# Substitutions in a minibinder against protoporphyrinogen oxidase

The starting design was a helical minibinder of 82 residues, modelled with its second and third helices against protoporphyrinogen oxidase from Bacillales.

Target sequence (possibly one domain of the protein): MTITVKTLERCNKETEETLAVETPEFLQQKLAYLKEHQEEFLYAASDDFANLKMDAVVLEFDETFKVYTALFGLRLQKKVSAQLKAYLRDNLKGMLGSSSAMFAGDEGIWEINVALDAMKGFSGEETIQQAYELLLGFVTGMLGEIEGQ

Starting binder: MFSSFEYLLELSKDPSLSSYERRLYRKLARVYNEADDQVEYFVEEHAGEGDEEELEREARSFFEPELEEAEEAVREKIEERR

Predicted starting complex, target first:
């Protein structure tokens, strides 16, 4: 699956201000860019995310746990909590900092945080595009298990 | 030491704090939430094997060192800005 972005922005973690609006060419940058610029996060919007019931994705390097983290909203009902959390447990390496799922009742969405480093197939040498594609595959598998029940 | 996911989540929404402080507290809240989920799973997996409160305490004690480490890292970042 190859991602197409509508929006790709570099943002400052502290102020949340947009530092630059990047072209899709930036997807070819190494994911390690975020490790080298830990004050930044990437904000991305894409129909590929929306097709998987995801909101925009924030991608950043978490300096506390030393992992690349994706943060996004997921539009699933609260009742899938057990299935969602089981998927996270079964499909990520078991370590603290690897995932979080919090339901926001006022918005009717899950706030999801996952470490790319904990996913199967992660090498640390990915481009930003490859990192998003790894995430899309992970969420595709999640929806397949939850909805294919 | 911060005592709970709910307290940290409330701090992450406190308008009297800077956006950076709120972001740090929300990050810490996520870590506590993950630990709470793991504790719940452990207790459910061992249901009927003993006192539920003791099972919960046992599971929580496993995560305490990592939670303390994450909390200290957040406190250091906040203090650097003062």
């Amino acid at each position: 699956m190859t991602i197409t972005v509508k929006t790709l922005e570099r943002c400052n973690k502290e102020t949340e201000e947009t530092l630059a609006v990047e072209t899709p060419e930036f997807l070819q940058q190494k994911l390690a860019y975020l490790k080298e610029h830990q004050e930044e996060f990437l904000y991305a919007a894409s129909d590929d995310f929306a097709n998987l019931k995801m909101d925009a994705v924030v991608l950043e390097f978490d300096e506390t746990f030393k992992v690349y983290t994706a943060l996004f909203g997921l539009r699933l009902q609260k009742k899938v909590s057990a299935q969602l959390k089981a998927y996270l447990r079964d499909n990520l390496k078991g370590m603290l900092g690897s995932s979080s799922a919090m339901f926001a009742g006022d918005e009717g969405i899950w706030e999801i945080n996952v470490a790319l480093d904990a996913m199967k197939g992660f090498s640390g040498e990915e481009t930003i595009q490859q990192a998003y594609e790894l995430l899309l595959g992970f969420v595709t598998g999640m929806l397949g298990e939850i909805e294919g029940q | 030491m911060f005592s709970s996911f709910e307290y940290l989540l409330e701090l992450s929404k406190d308008p009297s704090l800077s956006s950076y402080e709120r972001r740090l507290y929300r990050k810490l809240a996520r870590v506590y939430n993950e630990a709470d989920d793991q504790v719940e799973y452990f207790v459910e997996e061992h249901a009927g094997e003993g006192d539920e409160e003791e099972l919960e305490r046992e599971a929580r004690s496993f995560f305490e060192p990592e939670l303390e480490e994450a909390e200290e890292a957040v406190r250091e970042k906040i203090e650097e800005r003062r």

Helix 2 supplied most of the interface. Binder R23, R26, K27 and D37 formed salt bridges with target E60, E111, D62 and K85, respectively, while binder N33 and E34 hydrogen-bonded along target G97 to A101. Binder V31 lay against target F65 and L96, and helix 3 also covered L96.

All structures and binding outcomes here were computational estimates, and none was measured. Each design was built on the current lead, initially the starting binder, and compared with it.

## Design 1: N33->Q and K77->A

Binder N33 hydrogen-bonded to target S100 and the A101 backbone, and binder K77 formed a salt bridge with target E63. Predicted affinity fell. Q33 still touched target M102 but made neither hydrogen bond, and A77 lost contact. Glutamine's extra methylene may have misplaced its amide.

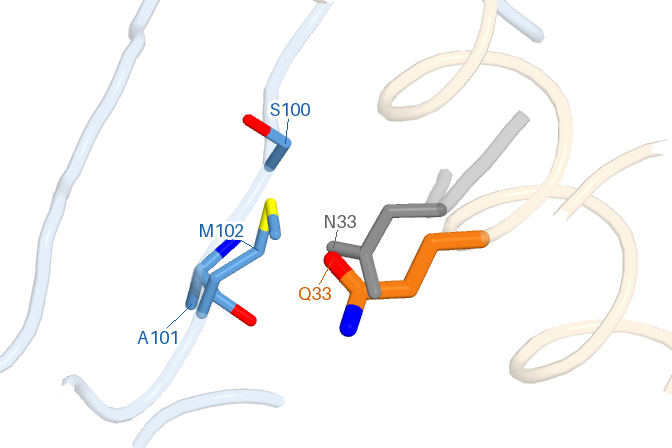
N33->Q is shown with target S100, A101 and M102, with the old side chain gray, the new one orange and target residues blue. Dashes in these pictures mark polar contacts in a single prediction; a bond that most other predictions lack is treated as absent in the text.

## Design 2: V31->I and K77->R

Binder V31 touched target F65 and L96, while binder K77 paired with target E63. The design scored level with the current lead and was not kept. I31 retained only F65, and R77 preserved the salt bridge. Both substitutions conserved side-chain chemistry, which probably limited their effect.

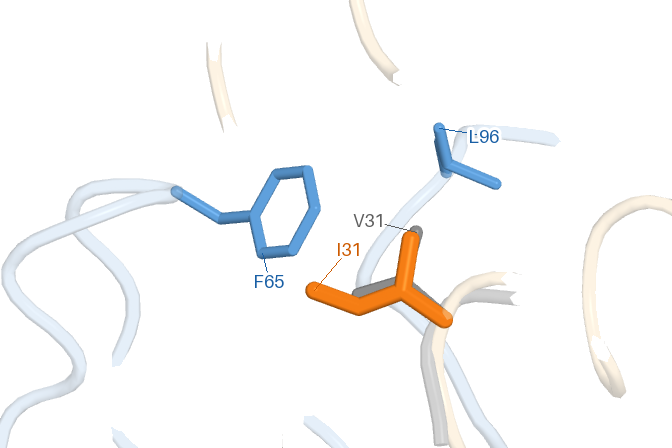
V31->I is shown with target F65 and L96.

## Design 3: Y20->K and R30->T

Binder Y20 rested on target E14, and binder R30 spanned target S100, M102 and N113. The pair was inferior by the score. K20 still met E14, but T30 reached only S100. Reduced packing or loss of the aromatic ring could have been responsible.

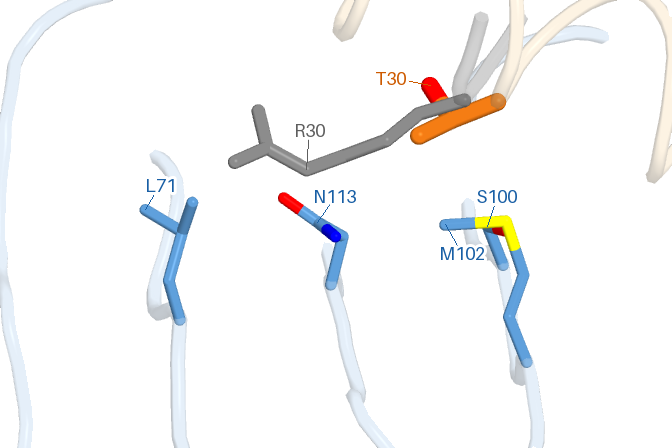
R30->T is shown with target S100, M102 and N113.

## Design 4: R26->I and A35->R

Binder R26 formed a salt bridge with target E111, and binder A35 grazed target L96. Predicted affinity fell sharply, and the binder could not be placed reliably. Isoleucine cannot form that bridge, and arginine may have crowded L96.

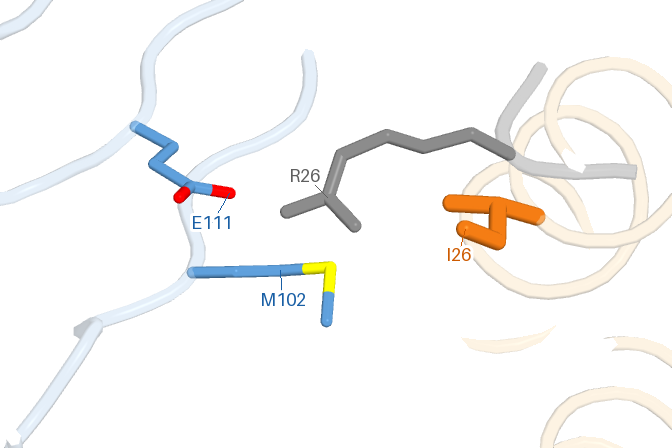
The site of R26->I is shown with target M102 and E111.

## Design 5: R23->W and A70->Q

Binder R23 touched target K13 and paired with E60, while binder A70 just reached target T64 and F65. This design scored far below the current lead. W23 kept K13 but lost the salt bridge, a cost that perhaps outweighed the closer packing of Q70 against T64 and F65.

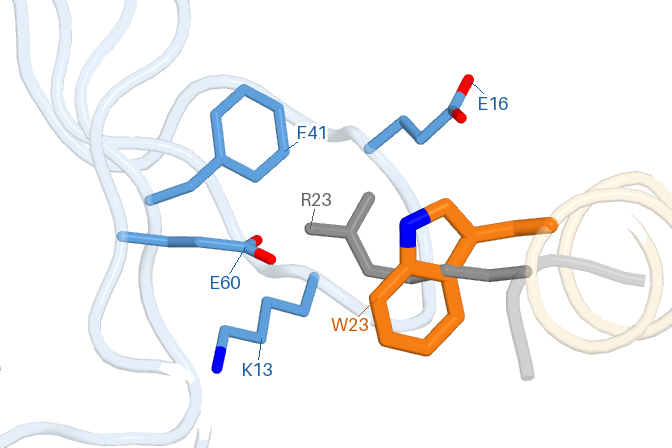
R23->W is shown with target K13 and E60.

## Design 6: R26->L and V31->F

Binder R26 paired with target E111, and binder V31 sat against target F65 and L96. The substitutions were predicted to destabilize the complex. F31 added contact with target G97, while L26 only brushed target M102. Binder R30 took over the E111 bridge, apparently without compensating fully.

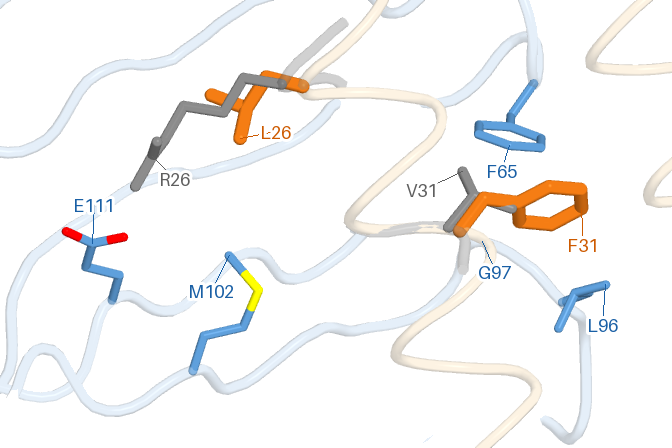
V31->F and R26->L are shown with target F65, L96, G97, M102 and E111.

## Design 7: R30->T and F63->Y

Binder R30 lay across target S100, M102 and N113, and binder F63 touched target L96. Predicted affinity was essentially unchanged, so the current lead stayed. T30 again reached only S100, and Y63 kept L96. This suggested that Y20->K caused the loss in design 3, unless Y63 compensated here.

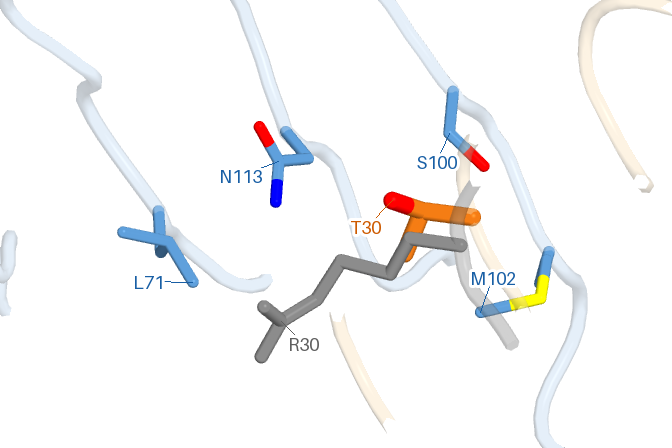
R30->T is shown with target L71, S100, M102 and N113.

## Design 8: Y20->I and Y41->W

The binder tyrosines Y20 and Y41 contacted target E14 and R89, respectively. Predicted affinity decreased. Both contacts survived and W41 also reached target K85, so the contacts did not explain the loss.

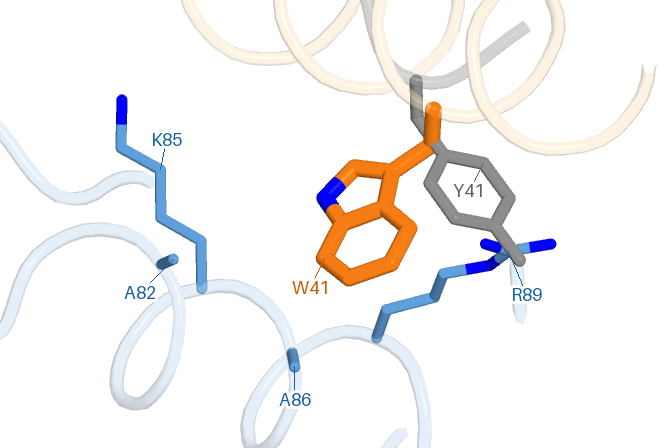
Y41->W is shown with target K85 and R89.

## Design 9: Y20->E and E66->H

Binder Y20 leaned on target E14, and binder E66 on target L96. The result scored below the current lead. H66 kept L96, but E20 placed a negative charge beside E14, which probably repelled it.

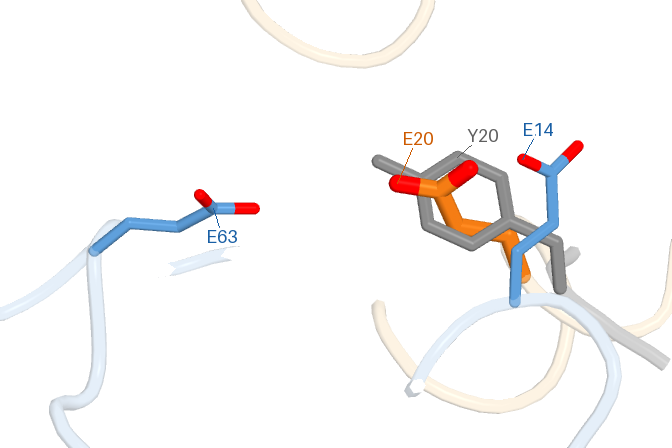
Y20->E is shown with target E14 and E63.

## Design 10: Y20->K and E66->V

The same binder positions, facing target E14 and L96, received lysine and valine. Predicted affinity decreased steeply, and no dependable binding arrangement emerged. Valine's low helix propensity may have added to the cost of replacing Y20.

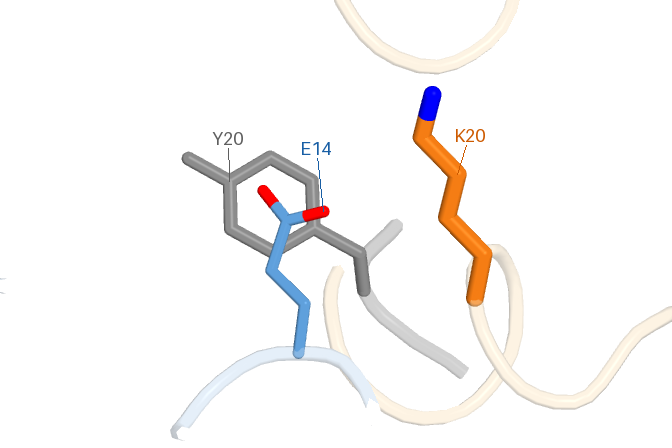
The site of Y20->K is shown with target E14.

## Design 11: R26->N and L67->K

Binder R26 bridged to target E111, and binder L67 helped cover target L96. The design was inferior by the score. N26 lost the bridge and K67 scarcely reached L96, so both charge pairing and hydrophobic packing likely suffered.

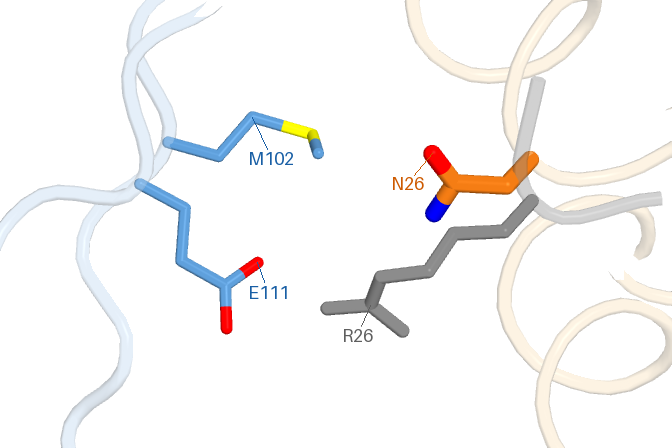
R26->N is shown with target M102 and E111.

## Design 12: Y41->H and K77->E

Binder Y41 lay against target R89, and binder K77 paired with target E63. The score hardly moved, and neither substitution was kept. H41 gained a hydrogen bond to R89, while E77 sat near the like-charged E63. Either these effects cancelled or the K77 bridge mattered little.

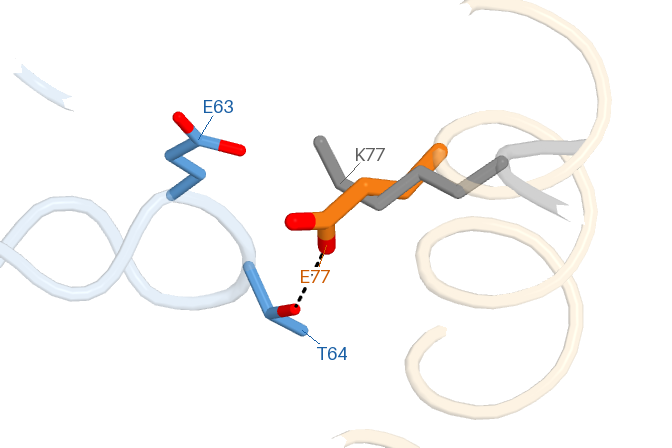
K77->E is shown with target E63 and T64.

## Design 13: R23->W and E34->L

Binder R23 paired with target E60, and binder E34 hydrogen-bonded to the target backbone from G97 to S99. The changes were predicted to destabilize the complex greatly, and the binder's placement became uncertain. Neither new side chain could reproduce those polar interactions, a plausible cause.

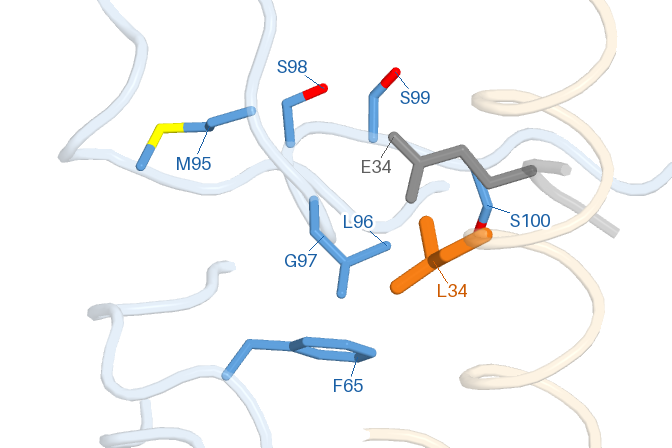
The site of E34->L is shown with target G97, S98 and S99.

## Design 14: S19->M and K27->L

Binder S19 grazed target E14, while binder K27 paired with target D62 and hydrogen-bonded to T64. Predicted affinity fell. M19 lay along target E14 to E16, and L27 against target T64 and F65, but this packing apparently could not replace lysine's polar interactions.

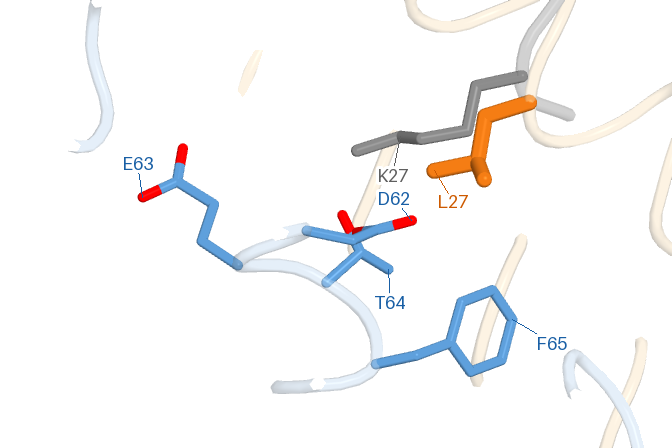
K27->L is shown with target D62, T64 and F65.

## Design 15: S19->T and E34->Q

Binder S19 had little contact with target E14, whereas binder E34 hydrogen-bonded to target G97, S98 and S99. Predicted affinity rose, and this design became the current lead. T19 touched target E16. Q34 bonded to the target M95 and G97 backbones and to S98. An amide can donate hydrogen bonds as well as accept them, which may suit this loop, although neither substitution was tested alone.

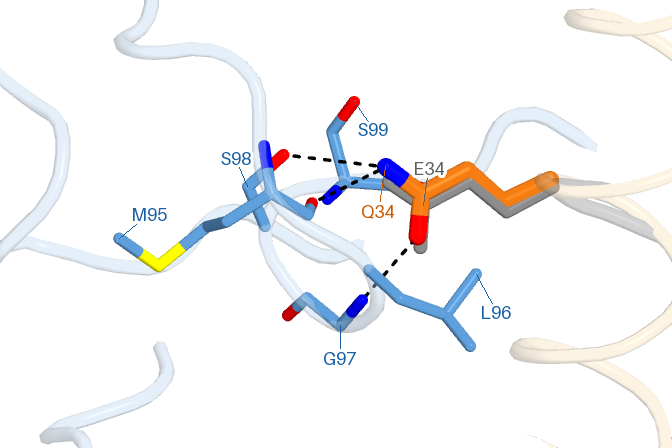
E34->Q is shown with target M95 through S99.

## Design 16: R30->K and V31->Y

In the current lead, binder R30 touched target L71, M102 and N113, and binder V31 met target F65 and L96. The pair was far inferior by the score. K30 lost L71 but hydrogen-bonded to N113, and Y31 bonded to target D62. Neither Y31 nor binder L67 retained packing against L96, suggesting that the bulky ring disrupted this hydrophobic patch.

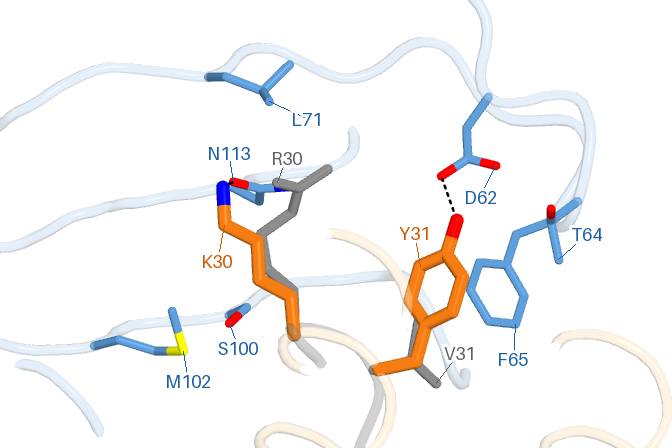
R30->K and V31->Y are shown with target D62, F65, M102 and N113.

## Design 17: L24->T and A73->I

Binder L24 had no consistent target contact, and binder A73 only brushed target T64. The design scored above the current lead and replaced it. T24 just reached T64, while I73 settled against target T64 and F65. Isoleucine may have filled spare room beside this loop, though its effect was not isolated.

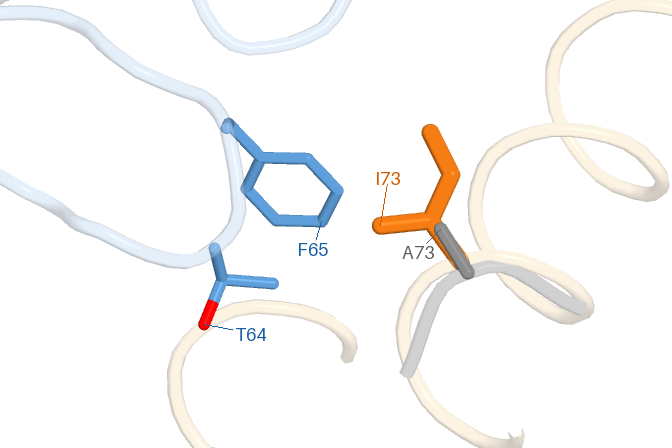
A73->I is shown with target T64 and F65, with the old binder overlaid on the new pose.

## The resulting binder

Design 17 was the best overall, carrying S19->T, L24->T, E34->Q and A73->I. It scored far above the starting design, with a confidently predicted interface.

Final binder: MFSSFEYLLELSKDPSLSTYERRTYRKLARVYNQADDQVEYFVEEHAGEGDEEELEREARSFFEPELEEAEEIVREKIEERR

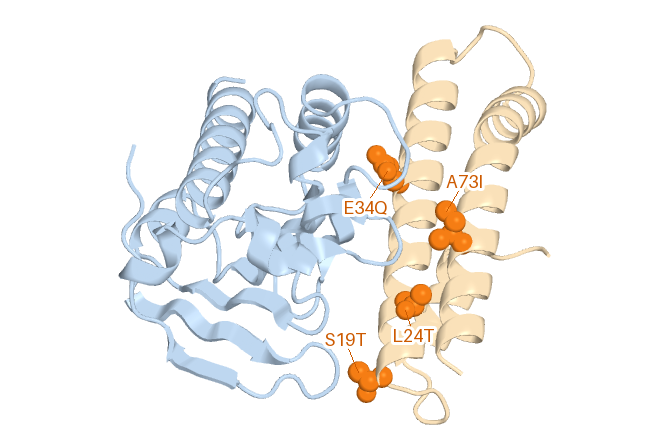
The whole final complex is shown with the target pale blue, the binder pale orange and side chains that differ from the start as orange spheres.

## What this target wants from a binder

Because substitutions came in pairs, preferences at single positions remain inferences. The predictions favored positive side chains at binder positions 23, 26 and 27, facing target E60, E111 and D62. They also favored amides along target G97 to A101, with asparagine at binder position 33 and glutamine at 34.

Around target F65 and L96, they favored aliphatic packing: valine or isoleucine at binder position 31, leucine at 67 and isoleucine at 73. Binder position 77 appeared more permissive.

The changes to avoid, by these predictions, were removing those helix 2 charges, putting an aromatic ring at binder position 31, or placing leucine at 34. Every design replacing binder Y20 also scored lower, although its packing against target E14 was absent from the final complex. Added contact seemed most useful when the main polar interactions stayed in place.